Side-chain changes in a minibinder for a sensory box histidine kinase

The target is a sensory box histidine kinase from the Pseudomonas syringae group, possibly represented by a single domain.

Target sequence: MRLHLAGQDREIAQHIDALRESEHQFRTLADNMSQLAWTASPRGQAHWYNERWYAYTGTSLEAMKVLGWRSLLHPEHRERVLARLQYCFSTGSIWEDTFPLRGKDGVFNWFLSRALPMRDAQGHITHWHSYRHYGSGQR

Starting binder sequence: MTTEEKLIKRMEELEKRVAKLGFTGPIPLYDIYKSSKSPVEFHDKITAQVYNLDNKELLRIVYKEAFELAVLFDKLQNE

The two are predicted to dock like this:
């Protein structure tokens, strides 16, 4: 019976709709800004990158699904950056760091990066928004 | 062509392109392929051959192809 299924299904659907609208709003804003952006699951698995990300890195969604963005980190900074990011994901803390990120021409440029946790009404992390700005500390 | 045949063919083409530049010695792609356990390791070992070199064209070629090679490696592992 339709009403018998609707209560739980509707609550789930409302939460899903709210999450999708929040992600859509972030993606729209990020695409209109001059920043490299991604979103990630609560555990930190990135699932969307903006067009500026692909233009800078020379990657594709398929390559990002296989490699993740760690492959774009300068080898000398990779472990430090990922360890700090994992700590922030596990604790729900805002992540902020600076590090070199490889562009499509093979050149590493320094970025200031942030990842912010998005939370539902119960305080559970539903996803992360992350963005990067050029030239921090190096220019 | 099988996935492995496609992978080997792309590795051979990359080796030819790198050789034409004459900037560095051969990249041992087949040895790297056989020794790698994951697409991430495969990609990292390839790019480790060149990341310090001061040649933008070489870097652009190798990094672009390393992404494509890693995708094929992943497909092969999932077959």
């Amino acid at each position: 019976m339709r009403l018998h299924l609707a209560g739980q299904d509707r609550e789930i659907a409302q939460h899903i709709d709210a999450l999708r609208e929040s992600e859509h709003q972030f993606r729209t804003l990020a695409d209109n800004m001059s920043q490299l952006a991604w979103t990630a699951s609560p555990r930190g698995q990135a699932h969307w990158y903006n067009e500026r990300w692909y233009a800078y890195t020379g990657t594709s969604l398929e390559a990002m699904k296989v490699l993740g963005w760690r492959s774009l980190l300068h080898p000398e900074h990779r472990e430090r950056v990922l360890a700090r990011l994992q700590y922030c994901f596990s604790t729900g803390s805002i992540w902020e760091d600076t590090f070199p990120l490889r562009g499509k021409d093979g050149v590493f440029n320094w970025f200031l990066s942030r990842a912010l946790p998005m939370r539902d009404a119960q305080g559970h992390i539903t996803h992360w928004h992350s963005y990067r700005h050029y030239g921090s500390g190096q220019r | 062509m099988t996935t492995e045949e496609k992978l080997i063919k792309r590795m051979e083409e990359l080796e030819k392109r790198v050789a034409k530049l004459g900037f560095t010695g051969p990249i041992p792609l087949y040895d790297i392929y056989k020794s790698s356990k994951s697409p991430v390791e495969f990609h990292d070992k390839i790019t480790a051959q060149v990341y310090n070199l001061d040649n933008k064209e070489l870097l652009r070629i190798v990094y672009k192809e390393a992404f494509e090679l890693a995708v094929l490696f992943d497909k092969l592992q999932n077959e």

All structures and outcomes below are computed predictions, with no laboratory measurement behind them.

The first mutant combines D44S, Y63R and A70G. In the starting binder, which is the initial baseline, D44 in helix 3 forms a salt bridge with target R78. In helix 4, Y63 rests against target R102 and A70 against target L67. If the binder takes on these changes, its engagement with the target will likely be severely impaired, so the baseline stays. The model cannot place the mutant reliably. Losing the salt bridge, bringing arginine close to arginine and loosening a helix with glycine could each contribute.

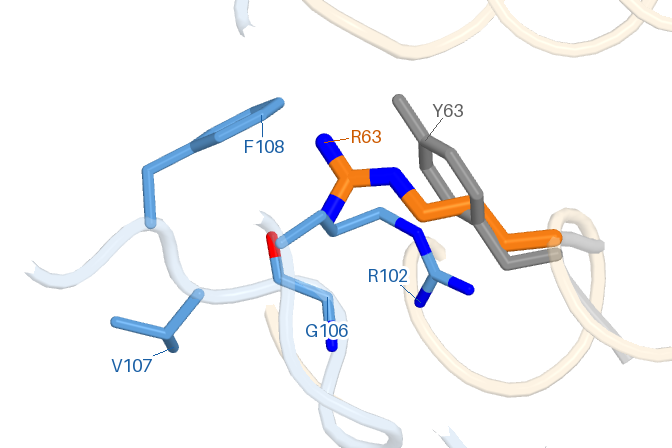
Y63R, laid onto the baseline pose near target R102 and G106, with the old side chain in gray, the new one in orange and target residues in blue. The close-ups each come from a single predicted structure, whose polar contacts are dashed; the discussion ignores those that don't recur across predictions.

The next mutant carries D44I, Y63F and D74P. It alters the same partners of target R78 and R102, along with binder D74, which lies in helix 4 against target V66. Per the model, the combination probably lowers affinity sharply, and it is not kept. No dependable arrangement of the complex emerges. Isoleucine cannot form a salt bridge and proline tends to disrupt helices, but this mutant alone cannot separate their effects.

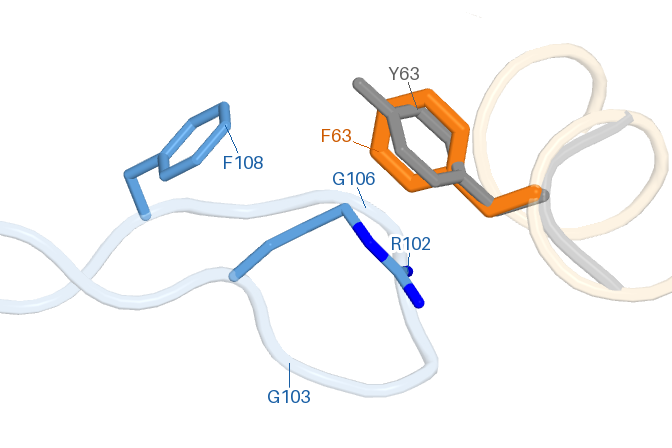
Y63F, laid onto the baseline pose near target R102, G106 and F108.

Y63F is then made by itself, removing only the hydroxyl from the binder ring beside target R102. With this change in place, the binder is predicted to roughly match the baseline, which keeps its tyrosine. The phenylalanine still meets target R102 and also touches target G106. The hydroxyl therefore seems dispensable, and the previous loss more likely involves D44I, D74P or the combination.

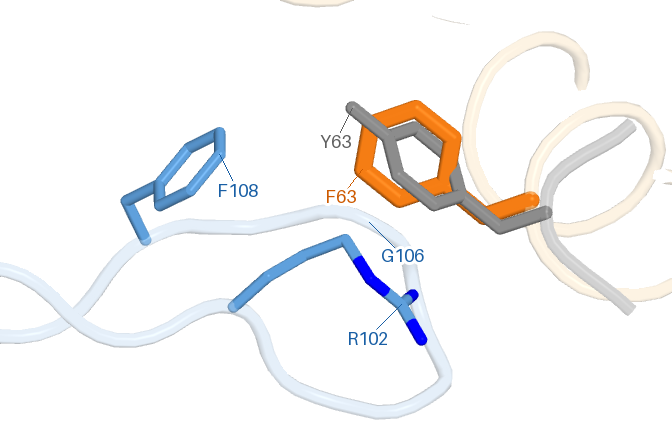
Y63F beside target R102, G106 and F108.

A70E replaces the small binder methyl group that touches target L67 with a longer, acidic side chain. Should the binder adopt it, engagement will likely be much weaker, so alanine stays. The mutant has no reliable modelled position on the target. A plausible reason is that glutamate crowds a close contact and brings a charge against a nonpolar surface.

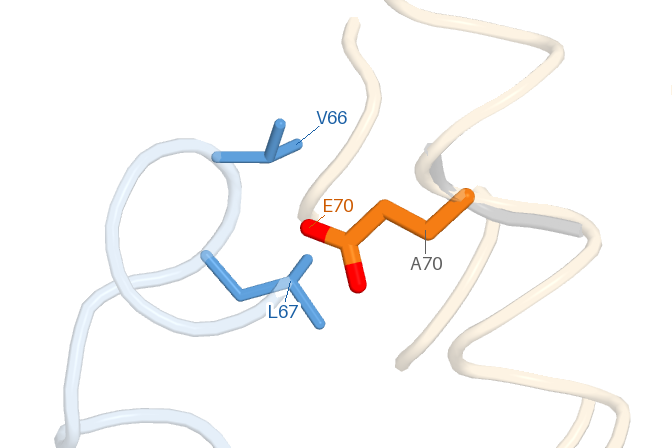
A70E, laid onto the baseline pose near target V66 and L67.

V40Q changes a residue in binder helix 3 that also leans on target L67. According to the model, it probably leaves affinity about the same, and it is not carried forward. The glutamine keeps the contact with target L67 and forms a hydrogen bond to the backbone of target V66. Elsewhere, binder H43 gains a hydrogen bond to target R102, while binder F67 loses contact with that arginine. New hydrogen bonds need not bring a net gain, since polar groups must give up water to make them.

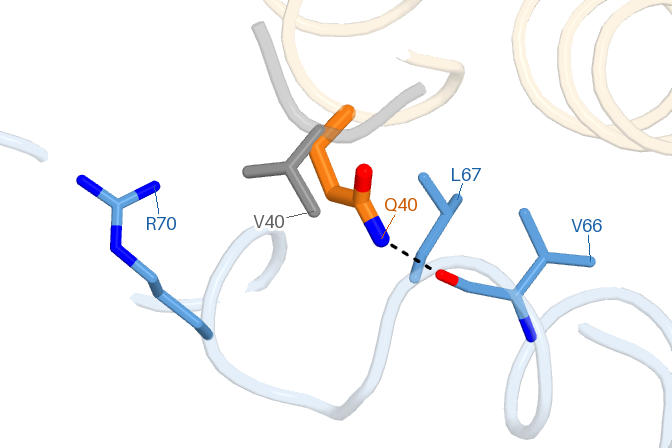
V40Q beside target V66, L67 and R70.

L59Y substitutes an aromatic ring for the leucine in binder helix 4 that touches target G106. The binder is expected to underperform the baseline, and the change is dropped. Its placement on the target becomes uncertain. Because glycine has no side chain, the leucine sits against the target's backbone, where a large, rigid ring may be hard to accommodate.

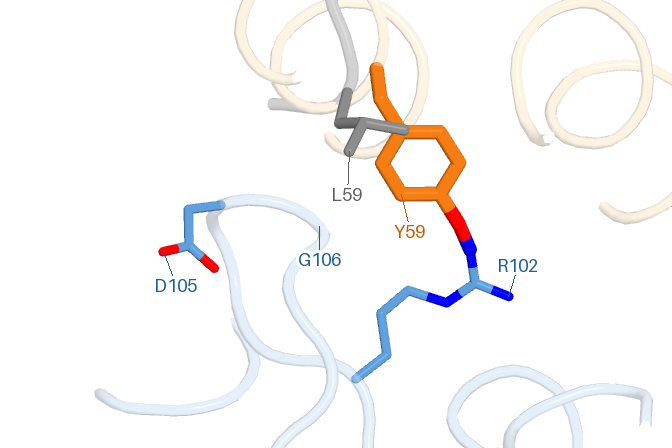
L59Y beside target R102, D105 and G106.

Y51F, Y63D and F67M come together in the next mutant. Binder Y51, in a loop, touches target P75, and binder Y63 adjoins target R102. Binder F67, in helix 4, spreads across target G58, T59, A63, L67, L72 and R102. If the binder takes on all three, engagement will likely be preserved, and the baseline is unchanged. The new F51 reaches target H74, P75 and F108, D63 forms a salt bridge with target R102, and binder K56 comes against target V107. The new M67 retains only target T59, A63 and L67. Gains and losses may offset each other, so none of these changes can be assumed neutral alone.

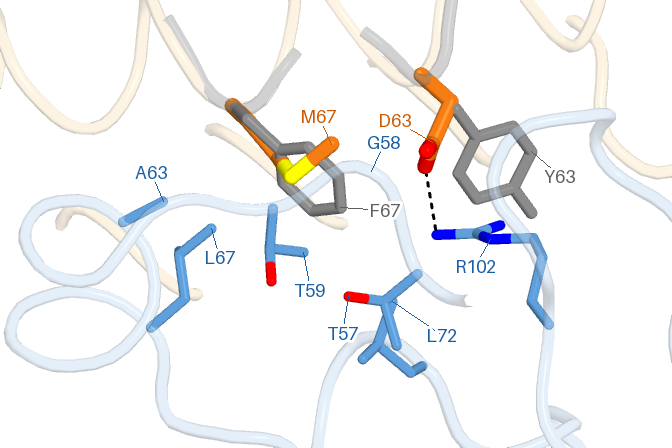
F67M and Y63D beside target T59, A63, L67 and R102.

Another mutant joins P39L, V40W and F67Q. In binder helix 3, P39 touches target V66 and V40 touches target L67, while binder F67 makes the broad contact just described. Per the model, this set probably boosts affinity, and it becomes the baseline. The new L39 covers target V66 and L67, and W40 spans target L67 and R70. Binder Q67 stays against target T59, A63 and L67 while hydrogen bonding to the backbone of target G58. Binder K56 picks up target D105, and binder V71 loses target A63. Better coverage of the nonpolar helix face and a polar anchor in the neighboring loop could both help, but no single change can be given the credit.

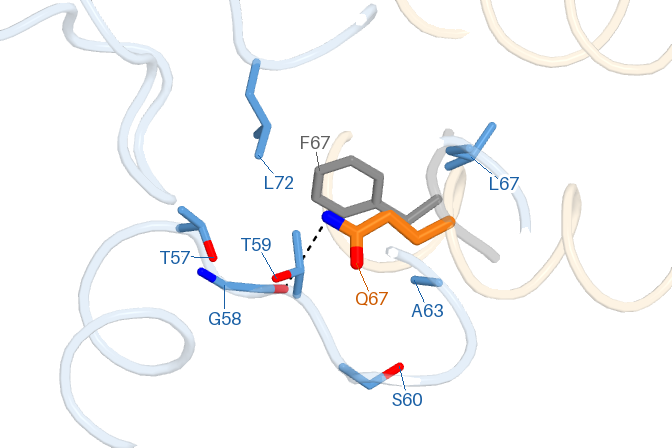
F67Q beside target G58, T59, A63 and L67.

W40V restores valine in place of the binder tryptophan lying over target L67 and R70, leaving L39 and Q67 intact. With this change, the binder is predicted to fall far below the baseline, so tryptophan is retained. The model finds no trustworthy pose. The ring's larger surface may help hold this particular sequence in place, although the starting binder is positioned on the target with valine here.

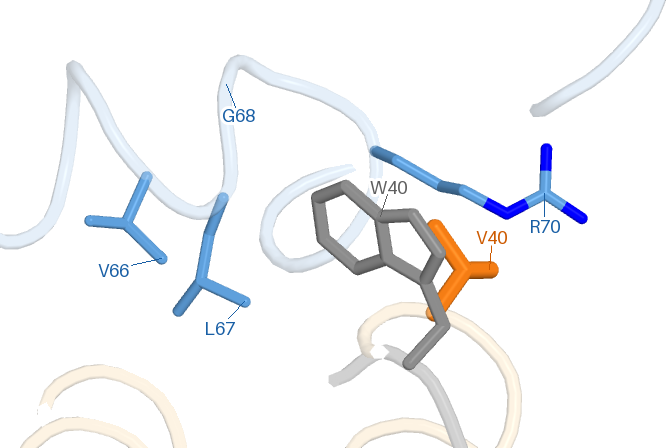
W40V beside target V66, L67 and R70.

L59K puts a positive charge on binder helix 4, where the leucine in the current baseline touches target D105. If the binder takes on this change, engagement will likely be enhanced, and the mutant becomes the baseline. The lysine only grazes target K104 and D105, while farther along the binder K75 gains a salt bridge with target E62. Such light local contact does not fully explain the gain. A flexible, positive side chain may suit the exposed loop around the acidic target D105 better than leucine or tyrosine does.

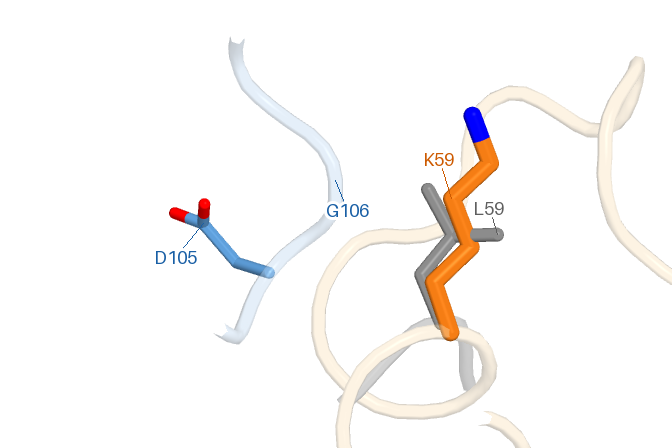
L59K beside target D105 and G106.

K59N exchanges that binder lysine, at the fringe of target K104 and D105, for a short, neutral amide. The model indicates that affinity probably drops steeply, so lysine stays. The asparagine does contact target D105 and hydrogen bonds to its backbone, and binder R60 also meets that residue. However, binder K56 loses target V107, and the salt bridge between binder K75 and target E62 disappears. A backbone hydrogen bond apparently cannot make up for the length and charge of lysine.

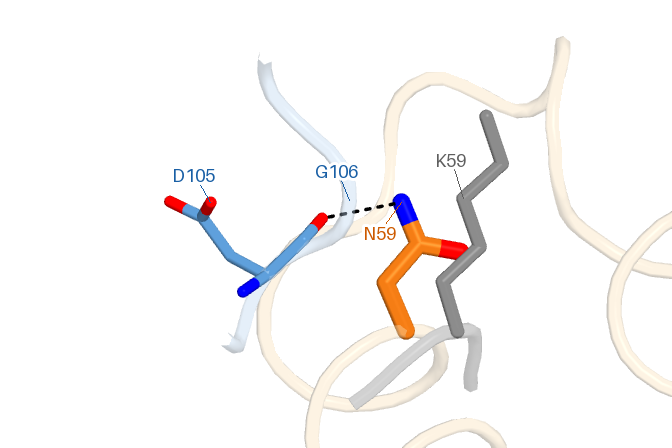
K59N beside target D105 and G106.

K56H alters a nearby lysine in binder helix 4, which lies along target D105 and V107. With histidine in place, the binder is expected to perform about as well as the baseline, and the change is not adopted. The histidine hydrogen bonds to the backbone of target D105 but no longer touches target V107. Binder K75 again loses its salt bridge with target E62, this time with no evident penalty, suggesting that the bridge is not decisive.

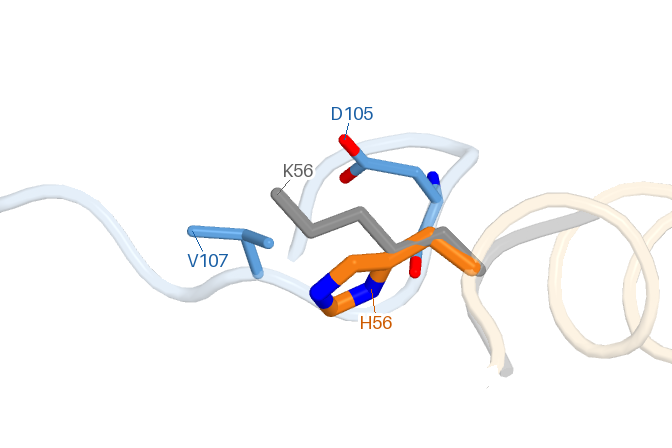
K56H beside target D105 and V107.

The next mutant combines K56R, K59E and R60N. Binder K56 contacts target D105 and V107, K59 brushes target K104 and D105, and R60 lies against target K104. Should the binder take on these changes, engagement will likely suffer greatly, and the baseline stands. No reliable complex is predicted. Together the changes remove much of the positive charge facing target D105 and place an acid near it, a plausible cause of the loss, though their separate shares are unknown.

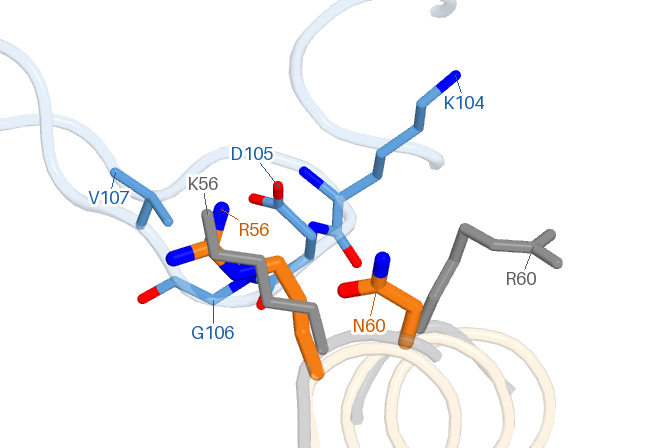
K56R and R60N, laid onto the baseline pose near target K104, D105 and V107.

A70R introduces a long, basic side chain where the binder alanine touches target L67. Per the model, it probably lowers affinity substantially, and it is discarded. The mutant cannot be placed with any certainty. Since glutamate also fares poorly here, the sign of the charge is unlikely to be the issue. The site more probably has little tolerance for bulk or for charge of either kind.

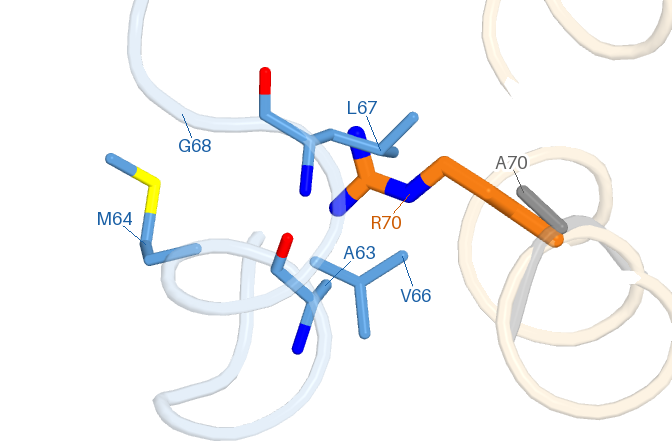
A70R, laid onto the baseline pose near target A63, V66 and L67.

W40I, Y51Q and V71K are made together. In the baseline, binder W40 rests on target L67, Y51 makes only glancing contact with target P75 and R102, and V71 in helix 4 meets target E62 and V66. With these changes, the binder is predicted to trail the baseline by a wide margin, and none is kept. The pose is again unresolved. Lysine might have paired with target E62, but it also replaces a compact nonpolar neighbor of target V66, and the mutant loses two aromatic rings besides. The cause cannot be assigned to one position.

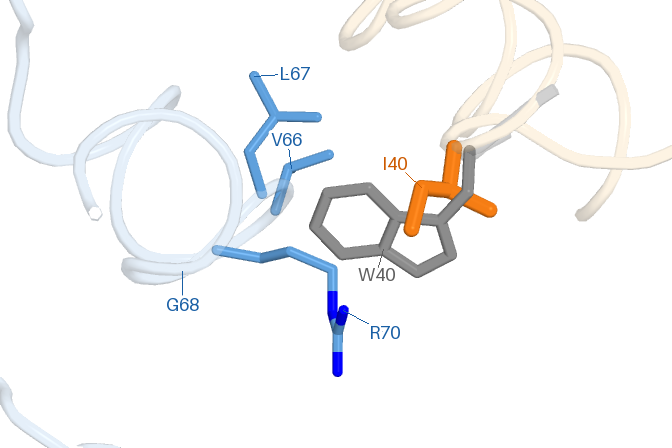
W40I, laid onto the baseline pose near target V66, L67 and R70.

W40V is now made in the baseline that contains K59, again removing the binder ring that rests on target L67. If the binder takes on this change, engagement will likely improve, and the mutant becomes the baseline. The valine touches target R70, and binder K75 loses its salt bridge with target E62. The contacts do not explain why this outcome reverses the earlier one. The two backgrounds differ only by L59K, so lysine may make the tryptophan unnecessary, or the predictions may simply be sensitive at this site.

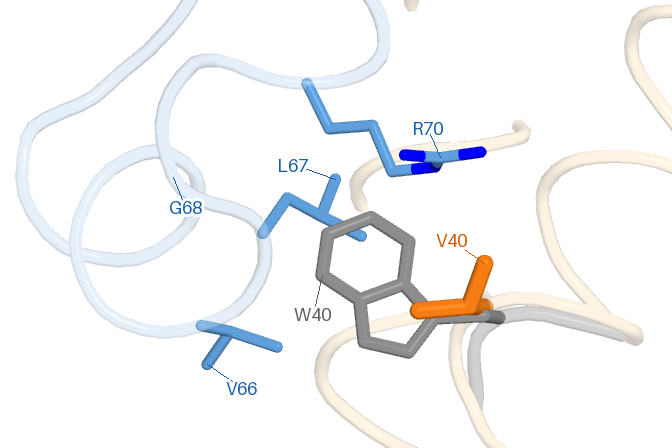
W40V in the binder containing K59, beside target V66, L67 and R70.

Y63D, made alone, replaces the binder ring lying over target R102 and G106 with a short acid. According to the model, it probably weakens affinity greatly, so tyrosine remains. The model yields no convincing placement. Aspartate earlier formed a salt bridge with target R102, but in a different background and alongside Y51F and F67M. In the present binder, the ring's flat surface seems to be worth more than a possible charge pair.

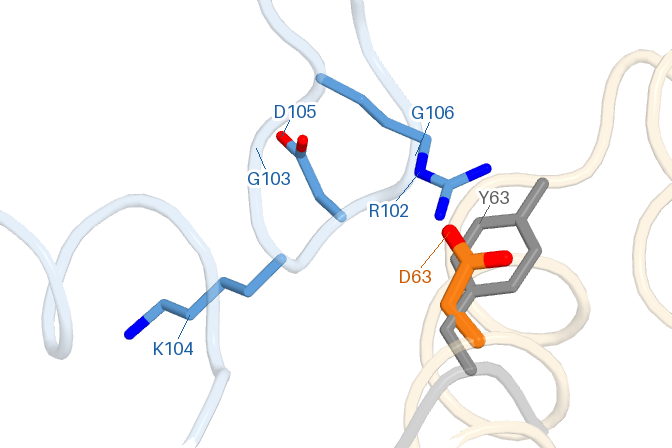
Y63D, laid onto the baseline pose near target R102, D105 and G106.

The best design overall carries P39L, L59K and F67Q, with position 40 back at its original valine. It is predicted to bind far better than the starting binder, and its interface is modelled with confidence.

Final binder sequence: MTTEEKLIKRMEELEKRVAKLGFTGPIPLYDIYKSSKSLVEFHDKITAQVYNLDNKELKRIVYKEAQELAVLFDKLQNE

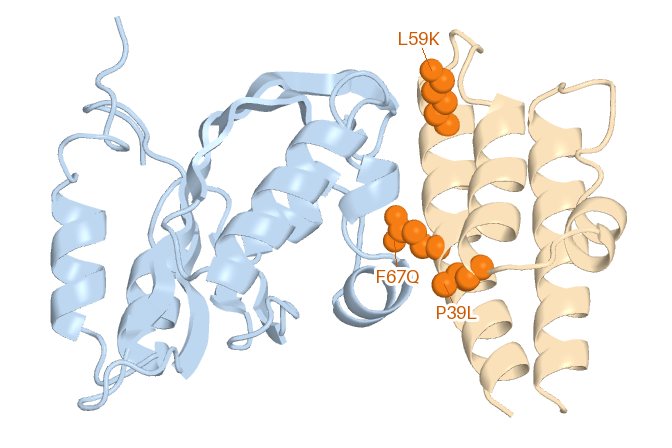
The whole final complex, with the target in pale blue, the binder in pale orange and side chains that differ from the start as orange spheres.

The predictions favor a binder that covers the target's nonpolar V66 and L67, using L39, H43, A70, V71 and D74. Binder position 70 does best with alanine, and large, charged side chains should be avoided there. Position 39 suits leucine, and position 67 suits a glutamine that lies along target T59, A63 and L67 and bonds to the backbone of target G58, although these two are only assessed together. Valine at binder position 40, beside target R70, is favored once K59 is present.

Around target K104 to V107, the predictions favor the long, basic side chains of binder K56, K59 and R60. Position 56 tolerates histidine, whereas position 59 prefers lysine to leucine and fares poorly with tyrosine or asparagine. Binder position 63 is best left aromatic against target R102 and G106. The predictions argue against stripping positive charge from the region facing target D105, and against counting on an extra hydrogen bond or salt bridge without checking what the replaced side chain supplies.